# Editing a minibinder against Simkania thiamine diphosphokinase

The target, thiamine diphosphokinase from Simkania: MEDIISVEKIAVIANGAVADYDALLPALKGYDQYIAVDGGLHHCAALGVTPLFLIGDMDSVEPDMKAKFPNVKELKFKRDKDATDLELALEFLIKKNPKSITIFAGFGDRVDHSLSNLVLLSRYPGKVFLETEIEILGVIDERLELATHAGQTVSLIPMNGPALGITTDGLKWELKDDILDKSFVGISNEAVGTSVLVTLKAGDLLFSIHKKGGF

The starting binder, a 69-residue minibinder: MSRRLRRLRRLYRALLESGGRDTPASRELMRELREHRPGEFRDGNPPPLPPEVRAVLREAWEEYRRERR

Predicted starting complex, target first:
Amino acid sequence: MEDIISVEKIAVIANGAVADYDALLPALKGYDQYIAVDGGLHHCAALGVTPLFLIGDMDSVEPDMKAKFPNVKELKFKRDKDATDLELALEFLIKKNPKSITIFAGFGDRVDHSLSNLVLLSRYPGKVFLETEIEILGVIDERLELATHAGQTVSLIPMNGPALGITTDGLKWELKDDILDKSFVGISNEAVGTSVLVTLKAGDLLFSIHKKGGF
Amino acid sequence: MSRRLRRLRRLYRALLESGGRDTPASRELMRELREHRPGEFRDGNPPPLPPEVRAVLREAWEEYRRERR
């Protein structure tokens, strides 16, 4: 009954930078499936996780890396599409109707790639997230309950024009049917407990939760 | 309702009708809302809008929603 267990948490290991594998490793526990994108296979080796799929060019993978992952399945997509391998991975995975998809190693030394990946989150609000050693990011378009600890820094950023009718419950400085736009981009709010509820009437918000705050 | 509150209502309606676009009107709305906020920003977080401002925005939202049905 694979359809009954298809409500899955999926981790996507991309080809960005990982500064501290030991700090990241605890966050990778509790996923039902692991997917490597491009050179993300090297991160899988360093993290000790076994991906089910590799999305990208298996022919560019060195023989010793292939030997470490003898059961990984290569997923190939049409080459006439002008999309990144991460974009293609998300399009493929979202059709499986998972509970959530979390991108790891989604930031690197090129700011334009990192910004592109943040924009990509906005296609899948409440469904696709990005996580690093220090923060969790995602997009809210109607309603999302964020899991927090008291004292964590929580930022809400209007990426795609004004966000309207914003109401929060669980922040030090609550918003009550308010508006945010690019005139409020420097904000650092704070969780007061174990959850933050955010609702909007229109627009969307990028959220960032700093993982170390609130311990 | 004061002239300033009527102006806020008109600007908010224009923003709603534009689909939330970043326009000169939306920038004017945000400037007007900042003038109504009764306090200092804390780490970039705006102080809450006064209840009378929130009521005007809520009424405009409800009216906008009814017109679209």

The site lay on strands and loops near the target's C-terminus. It offered nonpolar side chains (P162, L164, W173, I179, F184), charges (D178, K182, K201) and hydrogen-bonding groups around S188 and N189. The binder met it with several helices and a long loop.

All structures and changes in binding described here were computed, and none was measured. Each variant was compared with the reference, the best design up to that point, beginning with the starting binder.

## 1. D to Y at position 22

The binder's D22, in a loop, formed a salt bridge with the target's K182. With tyrosine there, predicted affinity fell, and the edit was dropped.

Y22 packed against the target's G161, P162, D181 and K182 and hydrogen-bonded to the K182 backbone. However, the salt bridge was gone, as was a backbone hydrogen bond between binder D43 and target S188. The added packing apparently could not make up for such losses.

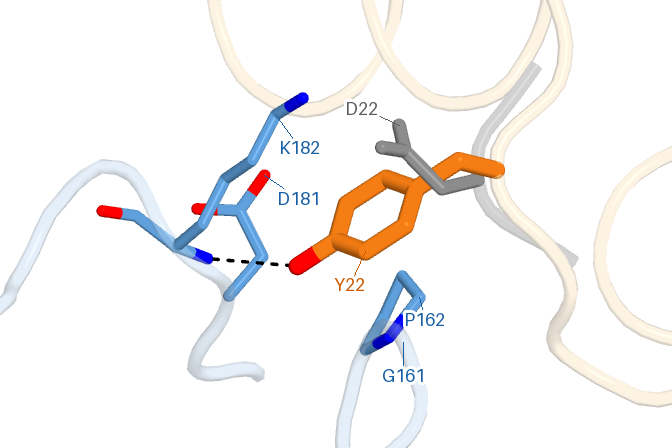
D to Y at position 22, with the old side chain in gray, the new one in orange and target residues G161, P162, D181 and K182 in blue. Each close-up shows one of several predicted models, with close polar atoms joined by dashes; the text goes by what most predictions agree on, which may be fewer bonds.

## 2. M to I at position 30

The binder's M30, in helix 2, rested on the target's I179, D181 and F184. The isoleucine variant underperformed in silico and was set aside.

The model could not place this binder reliably. Isoleucine is also hydrophobic, but it is shorter and branches near the backbone, so it may have lacked methionine's flexible reach.

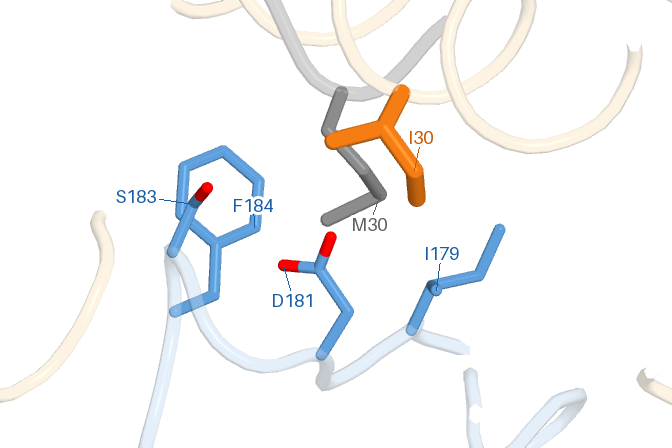
M to I at position 30, with target residues I179, D181, S183 and F184.

## 3. R to S at position 58 and R to K at position 65

The binder's R58, in helix 3, only grazed the target's D177, while R65, in helix 4, had no consistent contact. By the model, the double variant was far more likely to bind, and it became the reference.

S58 lightly brushed the target's D177 and K201, K65 made no lasting contact, and binder W61 gained packing on target A202. Removing a long, positive side chain near K201 may have eased the approach, but the contacts hardly explain so large a gain, and neither edit can be credited alone.

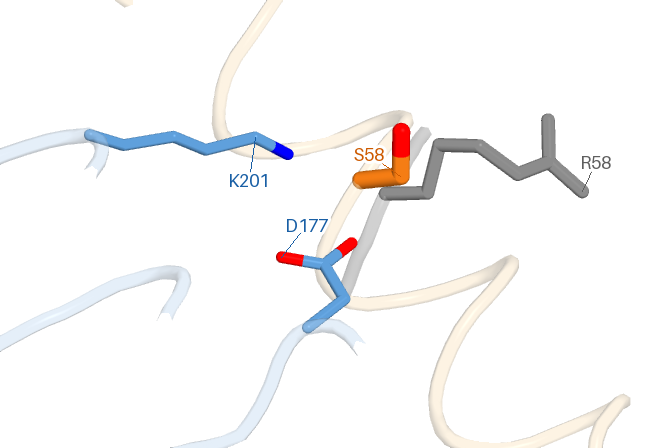
R to S at position 58, with target residues D177 and K201.

## 4. A to V at position 60

The binder's A60 sat in the loop between helices 3 and 4, without a regular partner on the target. Valine was predicted to be helpful and was carried forward.

V60 had no stable contact either, and binder D43 lost some packing on target S188. The contacts did not account for the improvement.

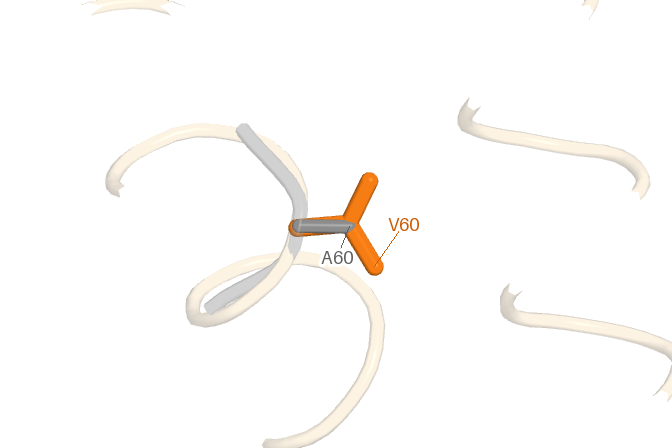
A to V at position 60, with no target residue near enough to draw.

## 5. L to F at position 15 and D to Y at position 43

The binder's L15, in helix 1, leaned on the target's P162. D43, in the long loop, shared a backbone-to-backbone hydrogen bond with the target's S188. Predicted affinity fell sharply with the pair, and both edits were discarded.

F15 touched the target's P162 and L164, and Y43 packed on I187 and S188. The backbone bonds from binder residues 43 and 45 moved from S188 to I187, and binder P46 left target F184. This shift of the loop may have been costly, though the two edits' effects could not be separated.

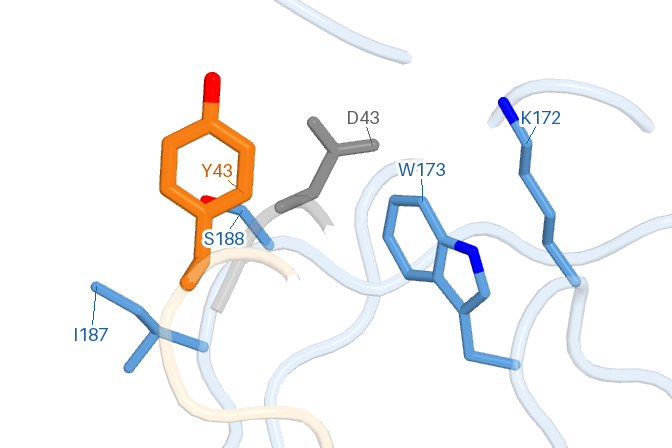
D to Y at position 43, with target residues K172, W173, I187 and S188.

## 6. M to G at position 30 and N to Q at position 45

In the reference, the binder's M30 covered the target's I179, L180, D181 and F184. N45, in the long loop, packed on the target's W173 and N189 and hydrogen-bonded to N189 and the S188 backbone. The combination was predicted to be very harmful and was not kept.

No trustworthy binding mode emerged. Glycine removes the side chain and tends to destabilize a helix, while glutamine holds its amide one carbon farther out. Either edit could have been responsible.

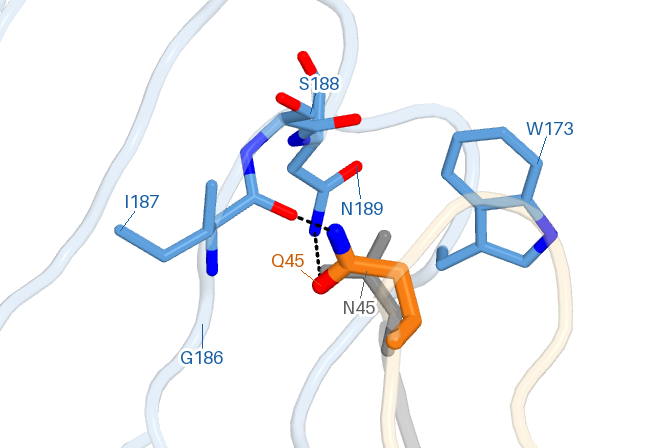
N to Q at position 45, with target residues W173, G186, I187, S188 and N189.

## 7. N to M at position 45

This variant changed only the binder's N45, which lay against the target's W173 and bonded to S188 and N189. Methionine made the binder less likely to bind, by the model, so asparagine stayed.

M45 packed on the target's W173, L175 and N189, but the hydrogen bonds disappeared. Nonpolar contact seemed a poor substitute for an amide matched to polar partners.

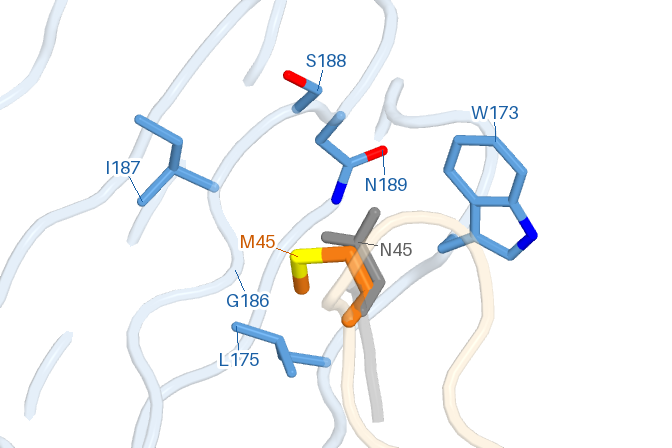
N to M at position 45, with target residues W173, L175, S188 and N189.

## 8. D to I at position 43

The binder's D43 bonded to the target's S188 through its backbone. With isoleucine in its place, the design underperformed in silico, and the reference stood.

I43 merely skimmed the target's I187, and the bond to S188 was lost. A side chain can influence a backbone bond indirectly, and aspartate, which is common in turns, may have helped the loop hold the necessary shape.

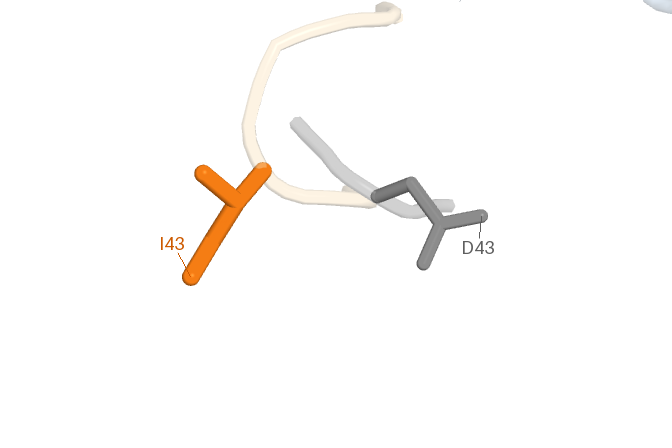
D to I at position 43, with the old binder overlaid on the new pose and no target residue near enough to draw.

## 9. M to Y at position 30

The binder's M30 spanned the target's I179, L180, D181 and F184. Tyrosine was predicted to be harmful and was rejected.

Y30 touched the target's P162 and D181, giving up I179, L180 and F184. Like isoleucine, the rigid ring probably could not follow the surface as a slender, flexible chain did.

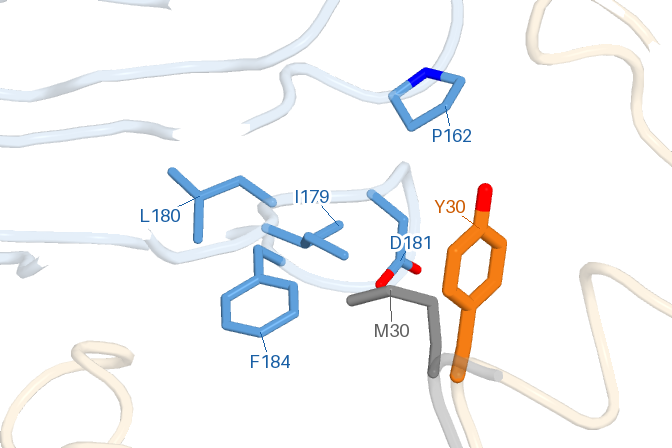
M to Y at position 30, with target residues P162, I179, L180, D181 and F184.

## 10. D to A at position 43

Here alanine replaced the binder's D43, the backbone partner of the target's S188. Predicted affinity fell, and the edit was not retained.

A43 made only faint contact with the target's I187, and binder residues 43 and 45 both lost their bonds to the S188 backbone. Small, branched and aromatic replacements had all coincided with losing the bond at position 43, suggesting that aspartate's effect on loop shape mattered more than its size.

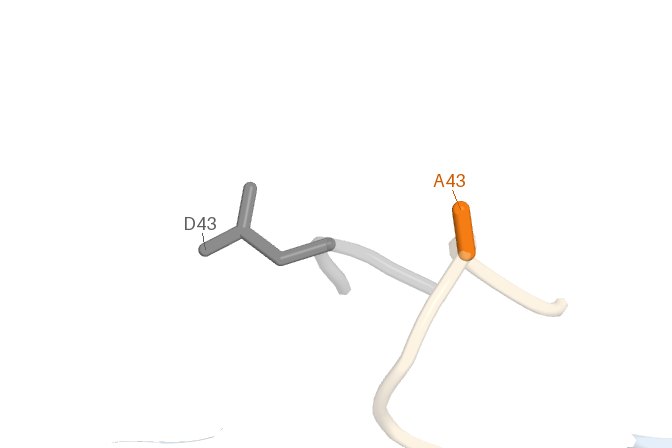
D to A at position 43, with the old binder superposed on the new pose and no target residue within drawing range.

## 11. M to N at position 30 and L to N at position 49

The binder's M30 lay on the patch around the target's I179 and F184, and L49, in the long loop, packed on the target's D178. This variant underperformed badly in silico and was abandoned.

Its placement on the target was uncertain. Both edits exchanged a hydrophobic side chain for a short polar one, which probably weakened packing, but their separate shares were unknown.

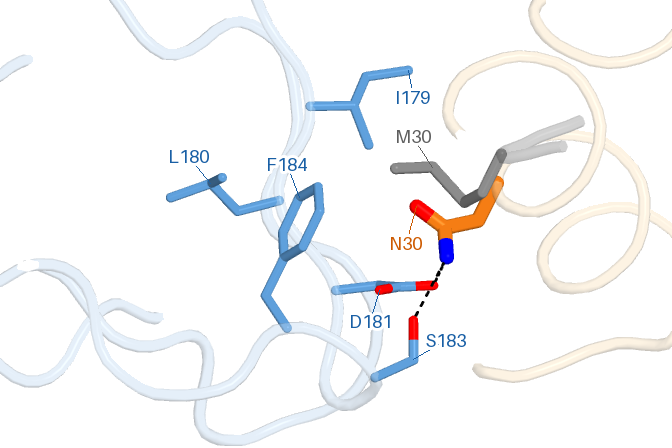
M to N at position 30, with target residues I179, L180, D181 and F184.

## 12. Y to F at position 12 and F to Y at position 41

The binder's Y12, in helix 1, contacted the target's L164 and I179, while F41, in the long loop, rested on the target's F184. By the model, the swapped version was much less likely to bind, so neither edit was kept.

The model found no convincing arrangement of the complex. One ring lost a hydroxyl and the other gained one, which could have disturbed the binder's fold or put a polar group against F184. There were no reliable contacts to decide between these ideas.

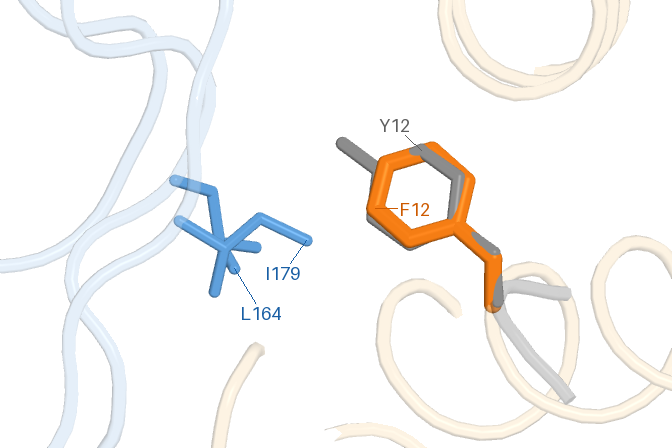
Y to F at position 12, with target residues L164 and I179.

## 13. N to S at position 45

The binder's N45 linked the long loop to the target's W173, S188 and N189. Serine lowered predicted affinity and was passed over.

S45 hydrogen-bonded to the target's W173 backbone and touched L175. Binder G44 gained a backbone bond to target I187, but the bonds to S188 and N189 vanished, and binder M30 left target F184. Together with the methionine result, this suggested that the position needed both asparagine's length and its amide.

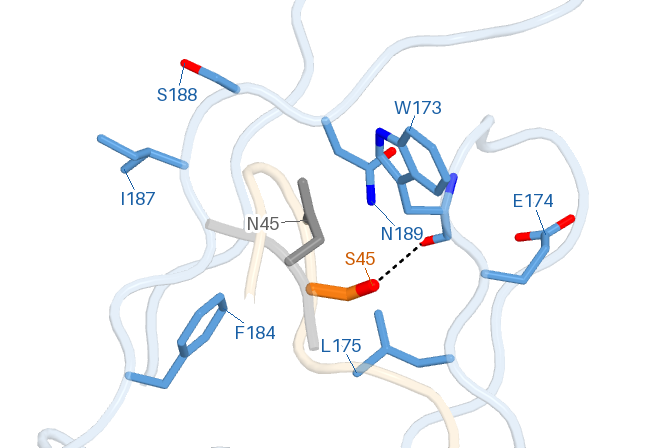
N to S at position 45, with target residues W173, L175, I187, S188 and N189.

## 14. D to N at position 22

The binder's D22 still paired its negative charge with the target's K182. Asparagine was predicted to be strongly harmful, and aspartate remained.

N22 scarcely reached the target's P162 and K182. Asparagine keeps nearly the same shape without the charge, so this variant, like the tyrosine one, pointed to the salt bridge as the important feature.

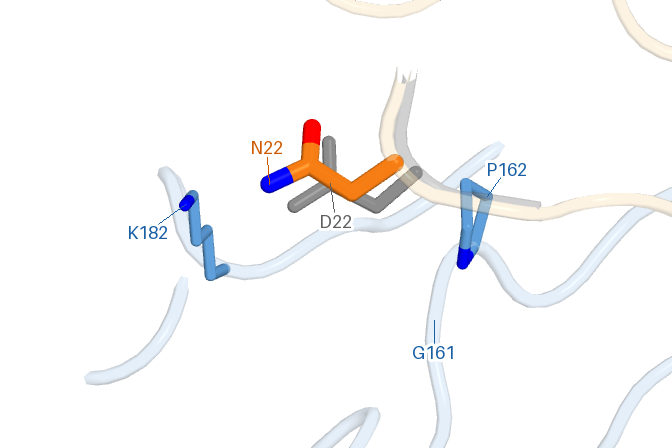
D to N at position 22, with target residues G161, P162 and K182.

## 15. W to P at position 61

The binder's W61, in the loop before helix 4, packed on the target's K201 and A202. The proline variant outperformed the reference in silico and replaced it.

P61 had no persistent contact itself, but its neighbors gained some: S58 formed a backbone hydrogen bond to the target's K201, and V60 packed on L164 and K201. Binder Y12 lost the target's L164 and I179. Removing the bulky ring and stiffening the backbone may have let this stretch settle closer to the target.

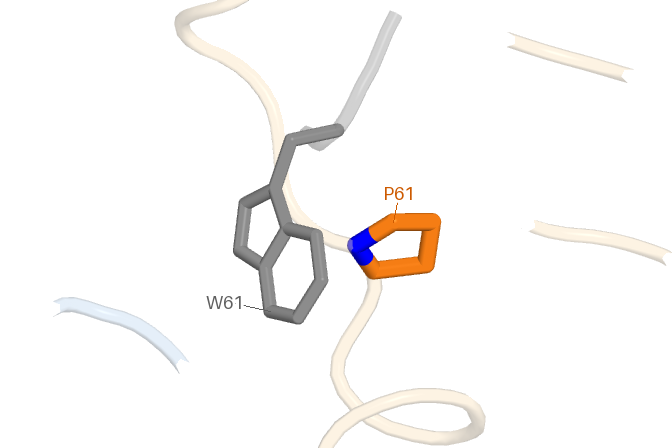
W to P at position 61, with the old binder overlaid on the new pose and no target residue close enough to show.

## The final design and what the target wants

The best design overall: MSRRLRRLRRLYRALLESGGRDTPASRELMRELREHRPGEFRDGNPPPLPPEVRAVLSEVPEEYKRERR

It carried R to S at position 58, A to V at position 60, W to P at position 61 and R to K at position 65. Its interface was modelled with confidence, and its predicted affinity was far above that of the start. In helix 4, Y64 packed on the target's L164 and A202, K65 lay against K201, and R68 hydrogen-bonded to the backbone of N160 and P162.

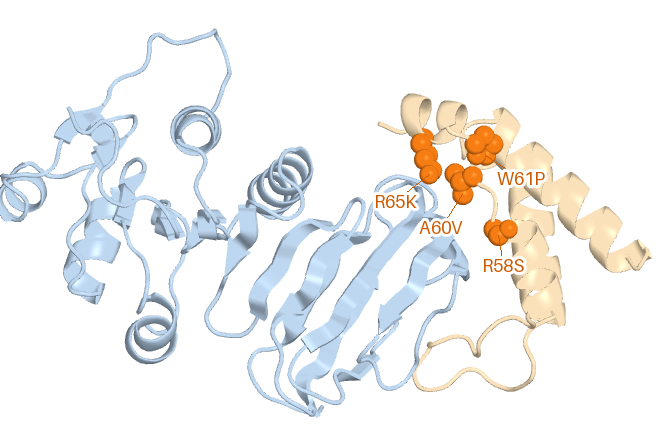
The final complex, with the target in pale blue, the binder in pale orange and the side chains that differ from the start as orange spheres.

The predictions favored a negative charge at binder position 22, facing the target's K182, and a flexible, hydrophobic methionine at position 30, over I179 and F184. In the long loop, they favored aspartate at 43, with its backbone bonded to S188, and asparagine at 45, bonded to S188 and N189. Binder F41 on target F184, and binder R37 and L49 on target D178, also persisted, though none was tested alone.

The predicted gains came from binder positions 58 to 65, which ended up beside the target's L164 and K201. There the model favored valine at 60, proline at 61, and serine at 58 together with lysine at 65. It disfavored neutralizing position 22, placing branched or aromatic side chains at 30, and trading the long loop's hydrogen bonds for extra nonpolar contact.